# An antibody Fv against a DUF2218 protein, mutation by mutation

Our target is a DUF2218 domain-containing protein from Rhodobacterales: MPLIKGYYATENASKYMQQLCKHFGHKIEVSCDTENGWAAFEMGTAHMTATDTGLSLTCEVQDPAAIPAVHNVIDRHLETFAFRETVKTMEWTLE

Our starting design is this antibody Fv: VH: QVQLVQSGAEVKKPGASVKVSCKAFGYTSTKDDIHWVRQAPGQGLEWVGWIDIYYGYTNYAQKFQGRVTMTRDTSISTAYMELSRLRSDDTAVYYCARVSFKRQVMDIWGQGTMVTVSS VL: DIQMTQSPSSVSASVGDRVTIACRASESIYYFLNWYQQRPGKAPQLLIYAASYLQSGVPSRFSGSGSGTDFTLTINSLQPEDFATYYCQQNRGSPDTFGGGTKLEIK

The two are predicted to dock like this:
Amino acid sequence: MPLIKGYYATENASKYMQQLCKHFGHKIEVSCDTENGWAAFEMGTAHMTATDTGLSLTCEVQDPAAIPAVHNVIDRHLETFAFRETVKTMEWTLE
Amino acid sequence: QVQLVQSGAEVKKPGASVKVSCKAFGYTSTKDDIHWVRQAPGQGLEWVGWIDIYYGYTNYAQKFQGRVTMTRDTSISTAYMELSRLRSDDTAVYYCARVSFKRQVMDIWGQGTMVTVSS
Amino acid sequence: DIQMTQSPSSVSASVGDRVTIACRASESIYYFLNWYQQRPGKAPQLLIYAASYLQSGVPSRFSGSGSGTDFTLTINSLQPEDFATYYCQQNRGSPDTFGGGTKLEIK
């Protein structure tokens, strides 16, 4: 199964991770603290880790057609929350 | 079965405002978001912005910042787009489109609302 | 903003022909490319998402390909009902942007 990885360099990683999880928690199952979180998207569970320097995300998807949807749902919302940042989207890789 | 039904055509003077509604039928999802796209007569498609139906977060194209307001009323499954300080080049058909949480693509479109701005 | 350049702006073809429409992004949009069909007087309808995946109910004569910056919509064995304007659209970054459209005319 394809593994999606995302990384977003920011000093505000924990804040954004918690905003993402709070937002998604009314749509899907989530769990989140200040350092780690996950969101159970239908296409695959996204796991997130926040450090002082950045936000890391991994998501194993069963269907390759879902890869763009995972990227888009994260970036679209991150773009809304990180409105003060110059770069507002993750750097994505696929393995 | 699933459909978006928009309010009727509007004729406005320059400087006025217009508020277009988009009512959802056949589903009750607050997971999905509503995007707005316009099309001037004989022209292509132009994205206006989107609204998160549950939380009310909005994101507008820079061109419309300060003139557009998107809102919703979840109790009647309706999203709204209001455009103020209208000018003649705002004449267009305005579409709402559902973006499903799962696919993140505009897969269901309303029928469009013609807004004509003329003196 | 990410610019989407679509070509040709119009094309005339006969029933049964193969038609190819190109779409180019000003920067990499990975696979975040969708195609829409708009018949005269109607709202756009989703045809292809994620560059190459057919929306439910779309005939298999439609196909999409490409990644990064260069994308293609292909219609094999053109049918009379395919008379429409076709738009590409990126949803990699805000604002979402559309190509200028390709009007397909049936001879």

Numbering runs sequentially along each chain, without an antibody scheme. The site is mostly helical. The heavy chain meets target H23, H26 and K27, a hydrophobic patch around F41 and V73, and the acidic E42. The light chain follows the target from A65 to E79.

Every gain, loss and tie we discuss, like every structure, is computed rather than measured. We compare each candidate with the best design so far, called the reference.

## The heavy-chain face

We begin with heavy-chain K31Q and Q104V. K31 hydrogen-bonds with target K27, while Q104 rests against target N72 and V73. This candidate is predicted to bind worse. It has no reliable pose, so we cannot tell which mutation is responsible.

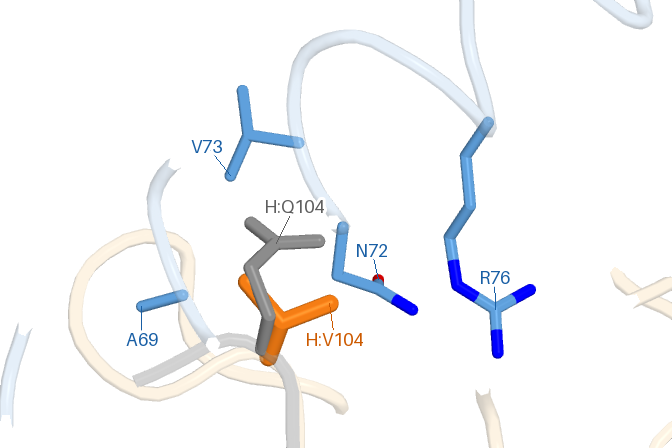
Heavy-chain Q104V, with the old side chain gray, the new one orange, and target A69, N72, V73 and R76 blue. Throughout, dashed lines are the polar contacts of just the one model drawn; the text goes by what most predictions agree on, which may be fewer bonds.

Next, heavy-chain Y54K replaces a CDR-H2 tyrosine that lies against target H26 and hydrogen-bonds to it. The mutation is computed to be unfavorable. The pose is uncertain, but a flexible lysine may partner histidine less well than an aromatic ring does.

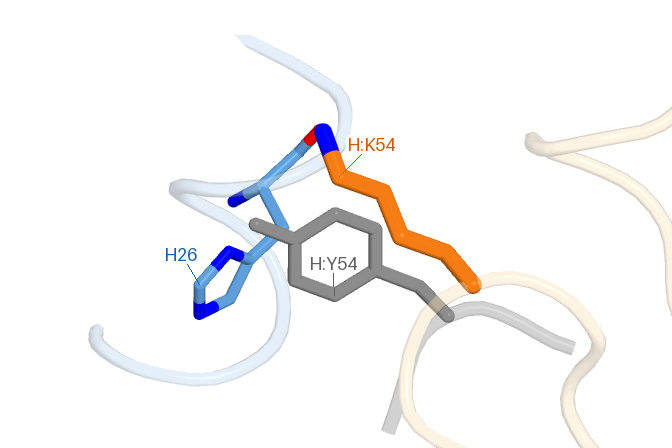
Heavy-chain Y54K beside target H26.

Now take heavy-chain D33W, Y55Q and F101H with light-chain R92I. D33 and R92 form salt bridges with target K27 and D75 respectively, Y55 touches target H23 and H26, and F101 occupies the hydrophobic patch. The modelled interface deteriorates. No dependable pose emerges, though removing two charge pairs and making F101 polar could each be costly.

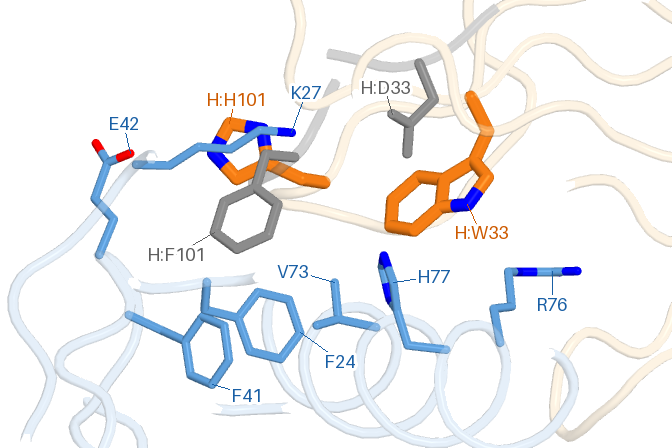
Heavy-chain F101H and D33W among target F24, K27, F41, V73 and R76.

## CDR-L1 beside target P68

Light-chain F32N changes a phenylalanine that sits against target P68 and H71. This candidate is predicted to bind far better and becomes the reference. Asparagine still touches P68, and adds hydrogen bonds to its backbone and to H71. Nearby, light-chain Y30 now reaches target H71 and W92. The small amide probably satisfies polar groups that the ring could not, while letting its neighbor approach.

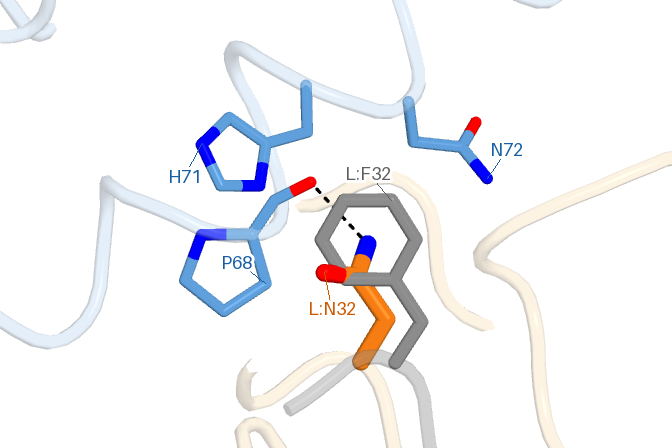
Light-chain F32N with target P68, H71 and N72.

## CDR-H2 and the CDR3 loops

On this background we revisit heavy-chain Y54K, where the tyrosine still hydrogen-bonds to target H26. It comes out behind in the prediction. Lysine touches H26 without that bond, and heavy-chain Y55 loses its bond to the backbone of target K22. Those losses plausibly explain the drop.

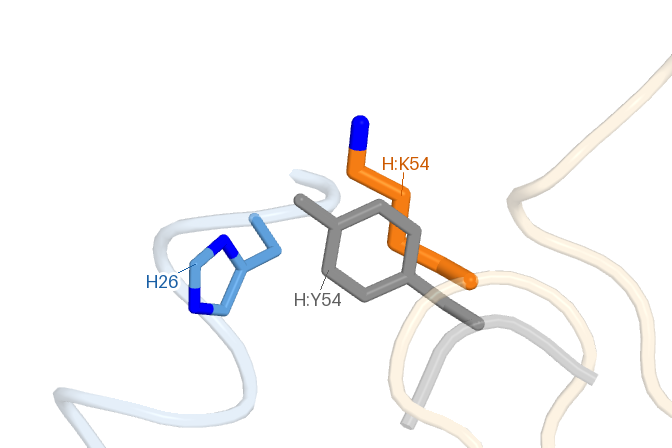
Heavy-chain Y54K next to target H26.

Consider heavy-chain T30Y, D52H, Y55S and K102R together. T30 only grazes target K27, D52 bonds to target H23 and K27, Y55 covers target H23 and H26, and K102 pairs with target E42. The combination is computed to be unfavorable. Arginine preserves the E42 salt bridge, but histidine reduces the K27 bridge to a hydrogen bond, and serine scarcely reaches H23. The latter two are the likelier culprits, though neither is isolated.

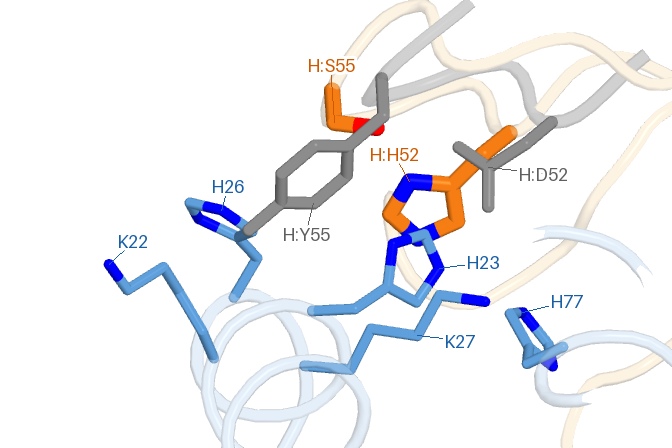
Heavy-chain D52H and Y55S with target K22, H23, H26, K27 and H77.

Heavy-chain Y57Q and F101M replace two rings. Y57 touches target H23, T80 and F81, while F101 contacts target F24, K27, F41 and V73. The prediction is about level, and the reference stays. Glutamine keeps only T80, methionine keeps all but V73, and several polar contacts vanish elsewhere. The contacts do not explain why this costs so little.

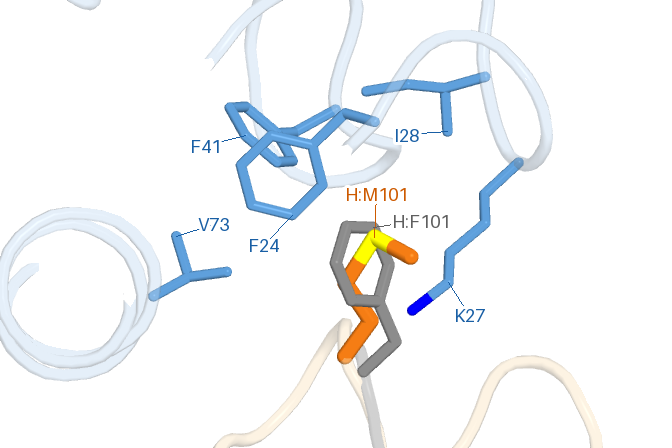
Heavy-chain F101M among target F24, K27, I28, F41 and V73.

In CDR-L3, light-chain S94A alters a residue whose backbone hydrogen-bonds to target E79. Predicted binding is essentially unchanged, so the reference keeps serine. Alanine makes the same bond, which suggests the hydroxyl is dispensable.

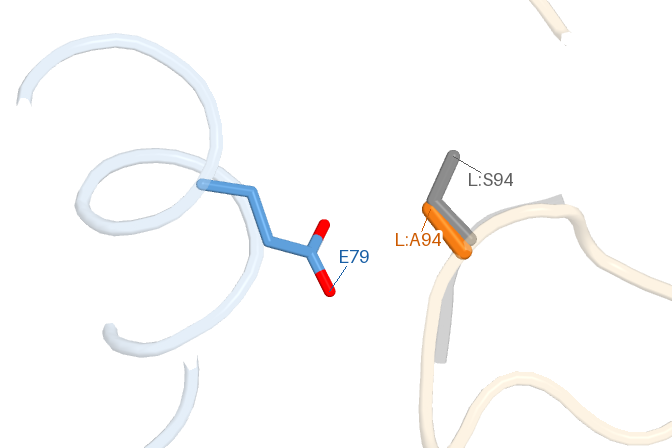
Light-chain S94A beside target E79.

Now we combine heavy-chain D52E and Y54K with light-chain S94A and P95S. D52 engages target H23 and K27, Y54 target H26, and S94 target E79, while P95 has no lasting contact. The modelled interface improves, and all four mutations enter the reference.

Glutamate keeps both of aspartate's bonds and also lies against K27. Alanine now nestles against target R76 and E79, and lysine touches H26 without a hydrogen bond. Light-chain Y30 and R92 gain hydrogen bonds to target W92 and T89 respectively, although heavy-chain D33 loses its salt bridge. Alone, Y54K was unfavorable and S94A neutral, so the benefit probably comes from D52E, P95S or the combination.

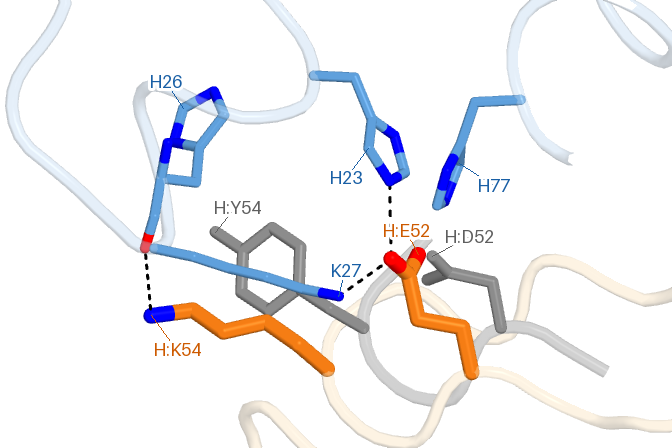
Heavy-chain D52E and Y54K with target H23, H26, K27 and H77.

Light-chain R92K swaps one positive residue for another, where arginine hydrogen-bonds to target T89. It is predicted to bind worse. Lysine keeps that bond, but light-chain Y30 loses its bond to the backbone of target W92. Arginine's broad guanidinium group may help organize this corner.

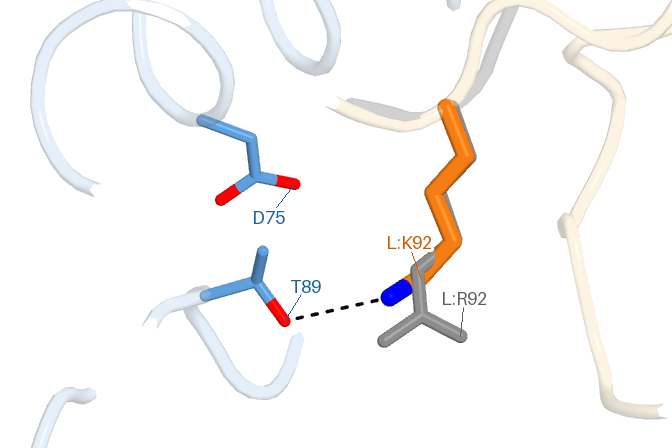
Light-chain R92K with target D75 and T89.

## The margins of the interface

Heavy-chain R103S removes a CDR-H3 charge that merely brushes target A69. The computed effect is neutral, and the reference stands. Serine is just as peripheral, so this side chain seems to contribute little.

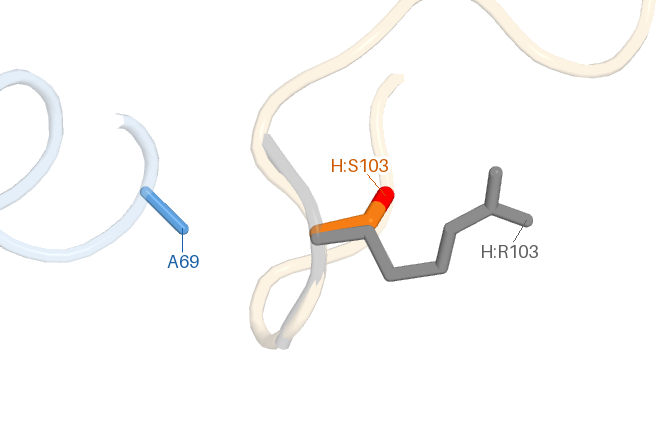
Heavy-chain R103S near target A69.

Heavy-chain G56D and light-chain D96P change positions in CDR-H2 and CDR-L3, neither in steady contact with the target. This candidate comes out ahead in the prediction, and we carry both mutations forward.

The new residues make no lasting contact either. However, heavy-chain D33 regains its salt bridge with target K27, and heavy-chain E52 now pairs with target R76 and touches H77, while a few other CDR-H2 contacts fade. The effect looks indirect, perhaps through loop shape or charge balance, and we cannot divide the credit.

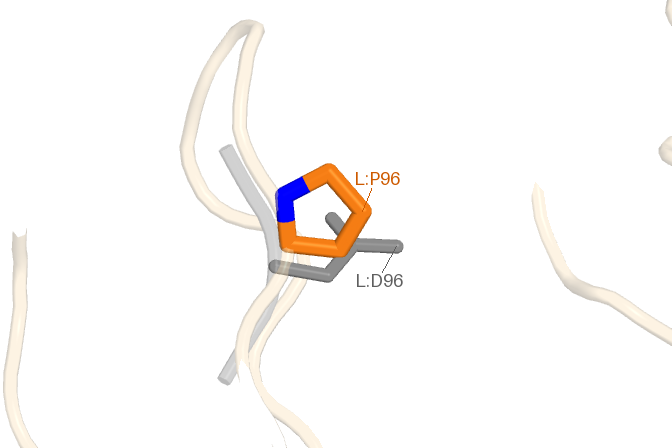
Light-chain D96P, with no target residue near enough to draw.

## Around target E42 and A65

Next come heavy-chain K102W and light-chain Y49I. K102 forms a salt bridge with target E42, while the framework residue Y49 hardly reaches target A65. The modelled interface deteriorates sharply. Tryptophan spreads over target I28, F41 and E42 and hydrogen-bonds to E42, but the charge pair is gone, as is the bridge from heavy-chain D33 to target K27. Extra surface apparently does not compensate.

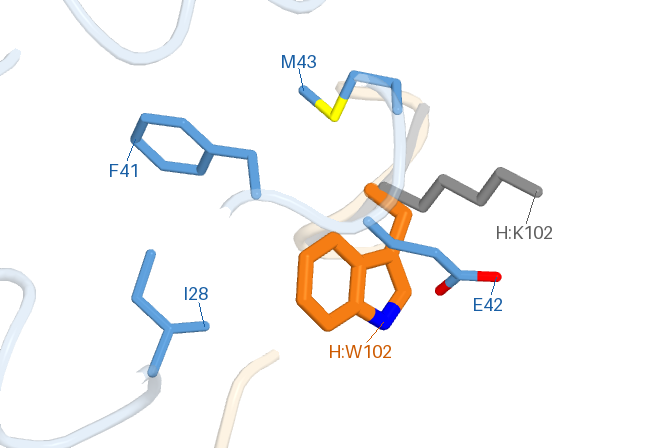
Heavy-chain K102W with target I28, F41, E42 and M43.

Heavy-chain K102F changes that same partner of E42, this time with light-chain Y53M, where tyrosine leans on target A65. The pair is computed to be strongly unfavorable. Both new residues touch the old partners, but the same two salt bridges disappear. The shared loss points to the positive charge at 102, although neither candidate tests it alone.

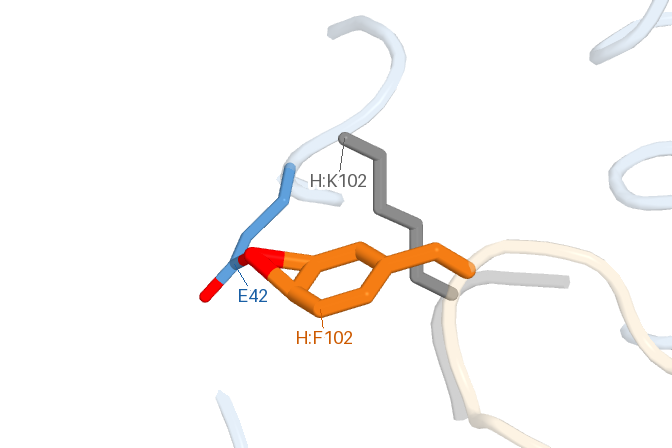
Heavy-chain K102F beside target E42.

## The light chain around target H71

Light-chain R92Y replaces an arginine that now pairs with target D75 and hydrogen-bonds to target T89 and the M90 backbone. It comes out far behind in the prediction. Tyrosine lies against target H71 and W92 instead, and heavy-chain E52 loses its bridge to target R76. Ring packing seems a poor substitute for that polar network.

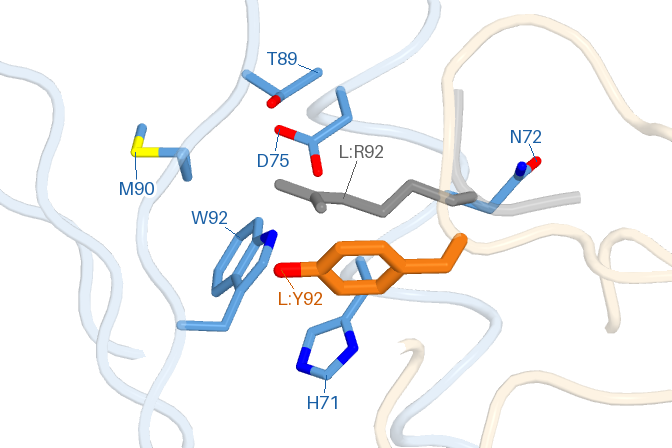
Light-chain R92Y with target H71, D75, T89, M90 and W92.

Light-chain N32Y changes the asparagine that touches target P68 and bonds to its backbone. This candidate is predicted to bind far worse. We have no trustworthy pose, but tyrosine and phenylalanine both trail asparagine here, suggesting that a large ring fits poorly.

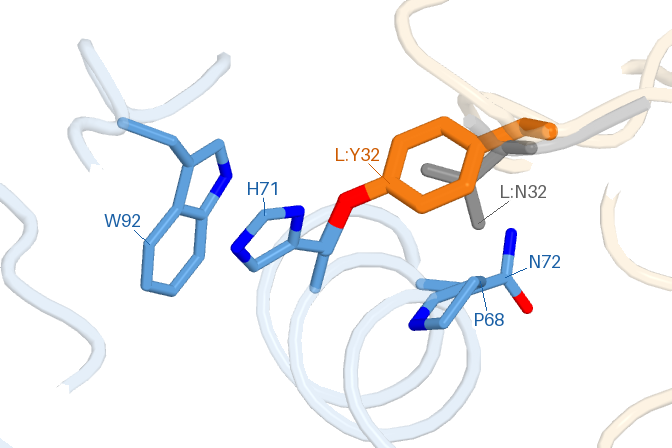
Light-chain N32Y with target P68, H71, N72 and W92.

## The whole interface

The best design carries heavy-chain D52E, Y54K and G56D with light-chain F32N, S94A, P95S and D96P. It is predicted to bind far better than the start, and its interface is confidently modelled.

Here is its sequence: VH: QVQLVQSGAEVKKPGASVKVSCKAFGYTSTKDDIHWVRQAPGQGLEWVGWIEIKYDYTNYAQKFQGRVTMTRDTSISTAYMELSRLRSDDTAVYYCARVSFKRQVMDIWGQGTMVTVSS VL: DIQMTQSPSSVSASVGDRVTIACRASESIYYNLNWYQQRPGKAPQLLIYAASYLQSGVPSRFSGSGSGTDFTLTINSLQPEDFATYYCQQNRGASPTFGGGTKLEIK

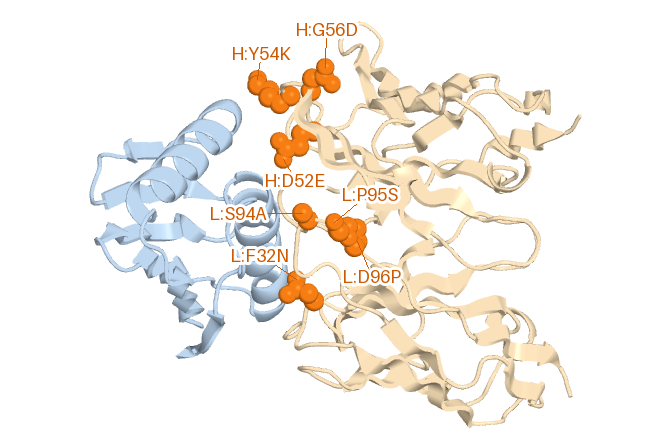
The final complex, with the target pale blue, the binder pale orange and the mutated side chains as orange spheres.

So what does this target want? On the heavy chain, the predictions favor complementary charges: acids at 33 and 52 facing target K27 and R76, and a positive residue at 102 facing target E42. Heavy-chain Y55 covers target H23 and H26, and a hydrophobic side chain at 101 meets target F41. At heavy-chain 54, single mutations favor tyrosine, even though the best design carries lysine.

On the light chain, they favor a small amide at 32 for the backbone of target P68, and arginine at 92 for target D75, T89 and M90. Position 94 bonds to target E79 through its backbone and accepts serine or alanine.

Above all, the predictions advise against aromatic rings at light-chain 32 and 92, and probably at heavy-chain 102, where specific polar contacts appear to matter more than bulk.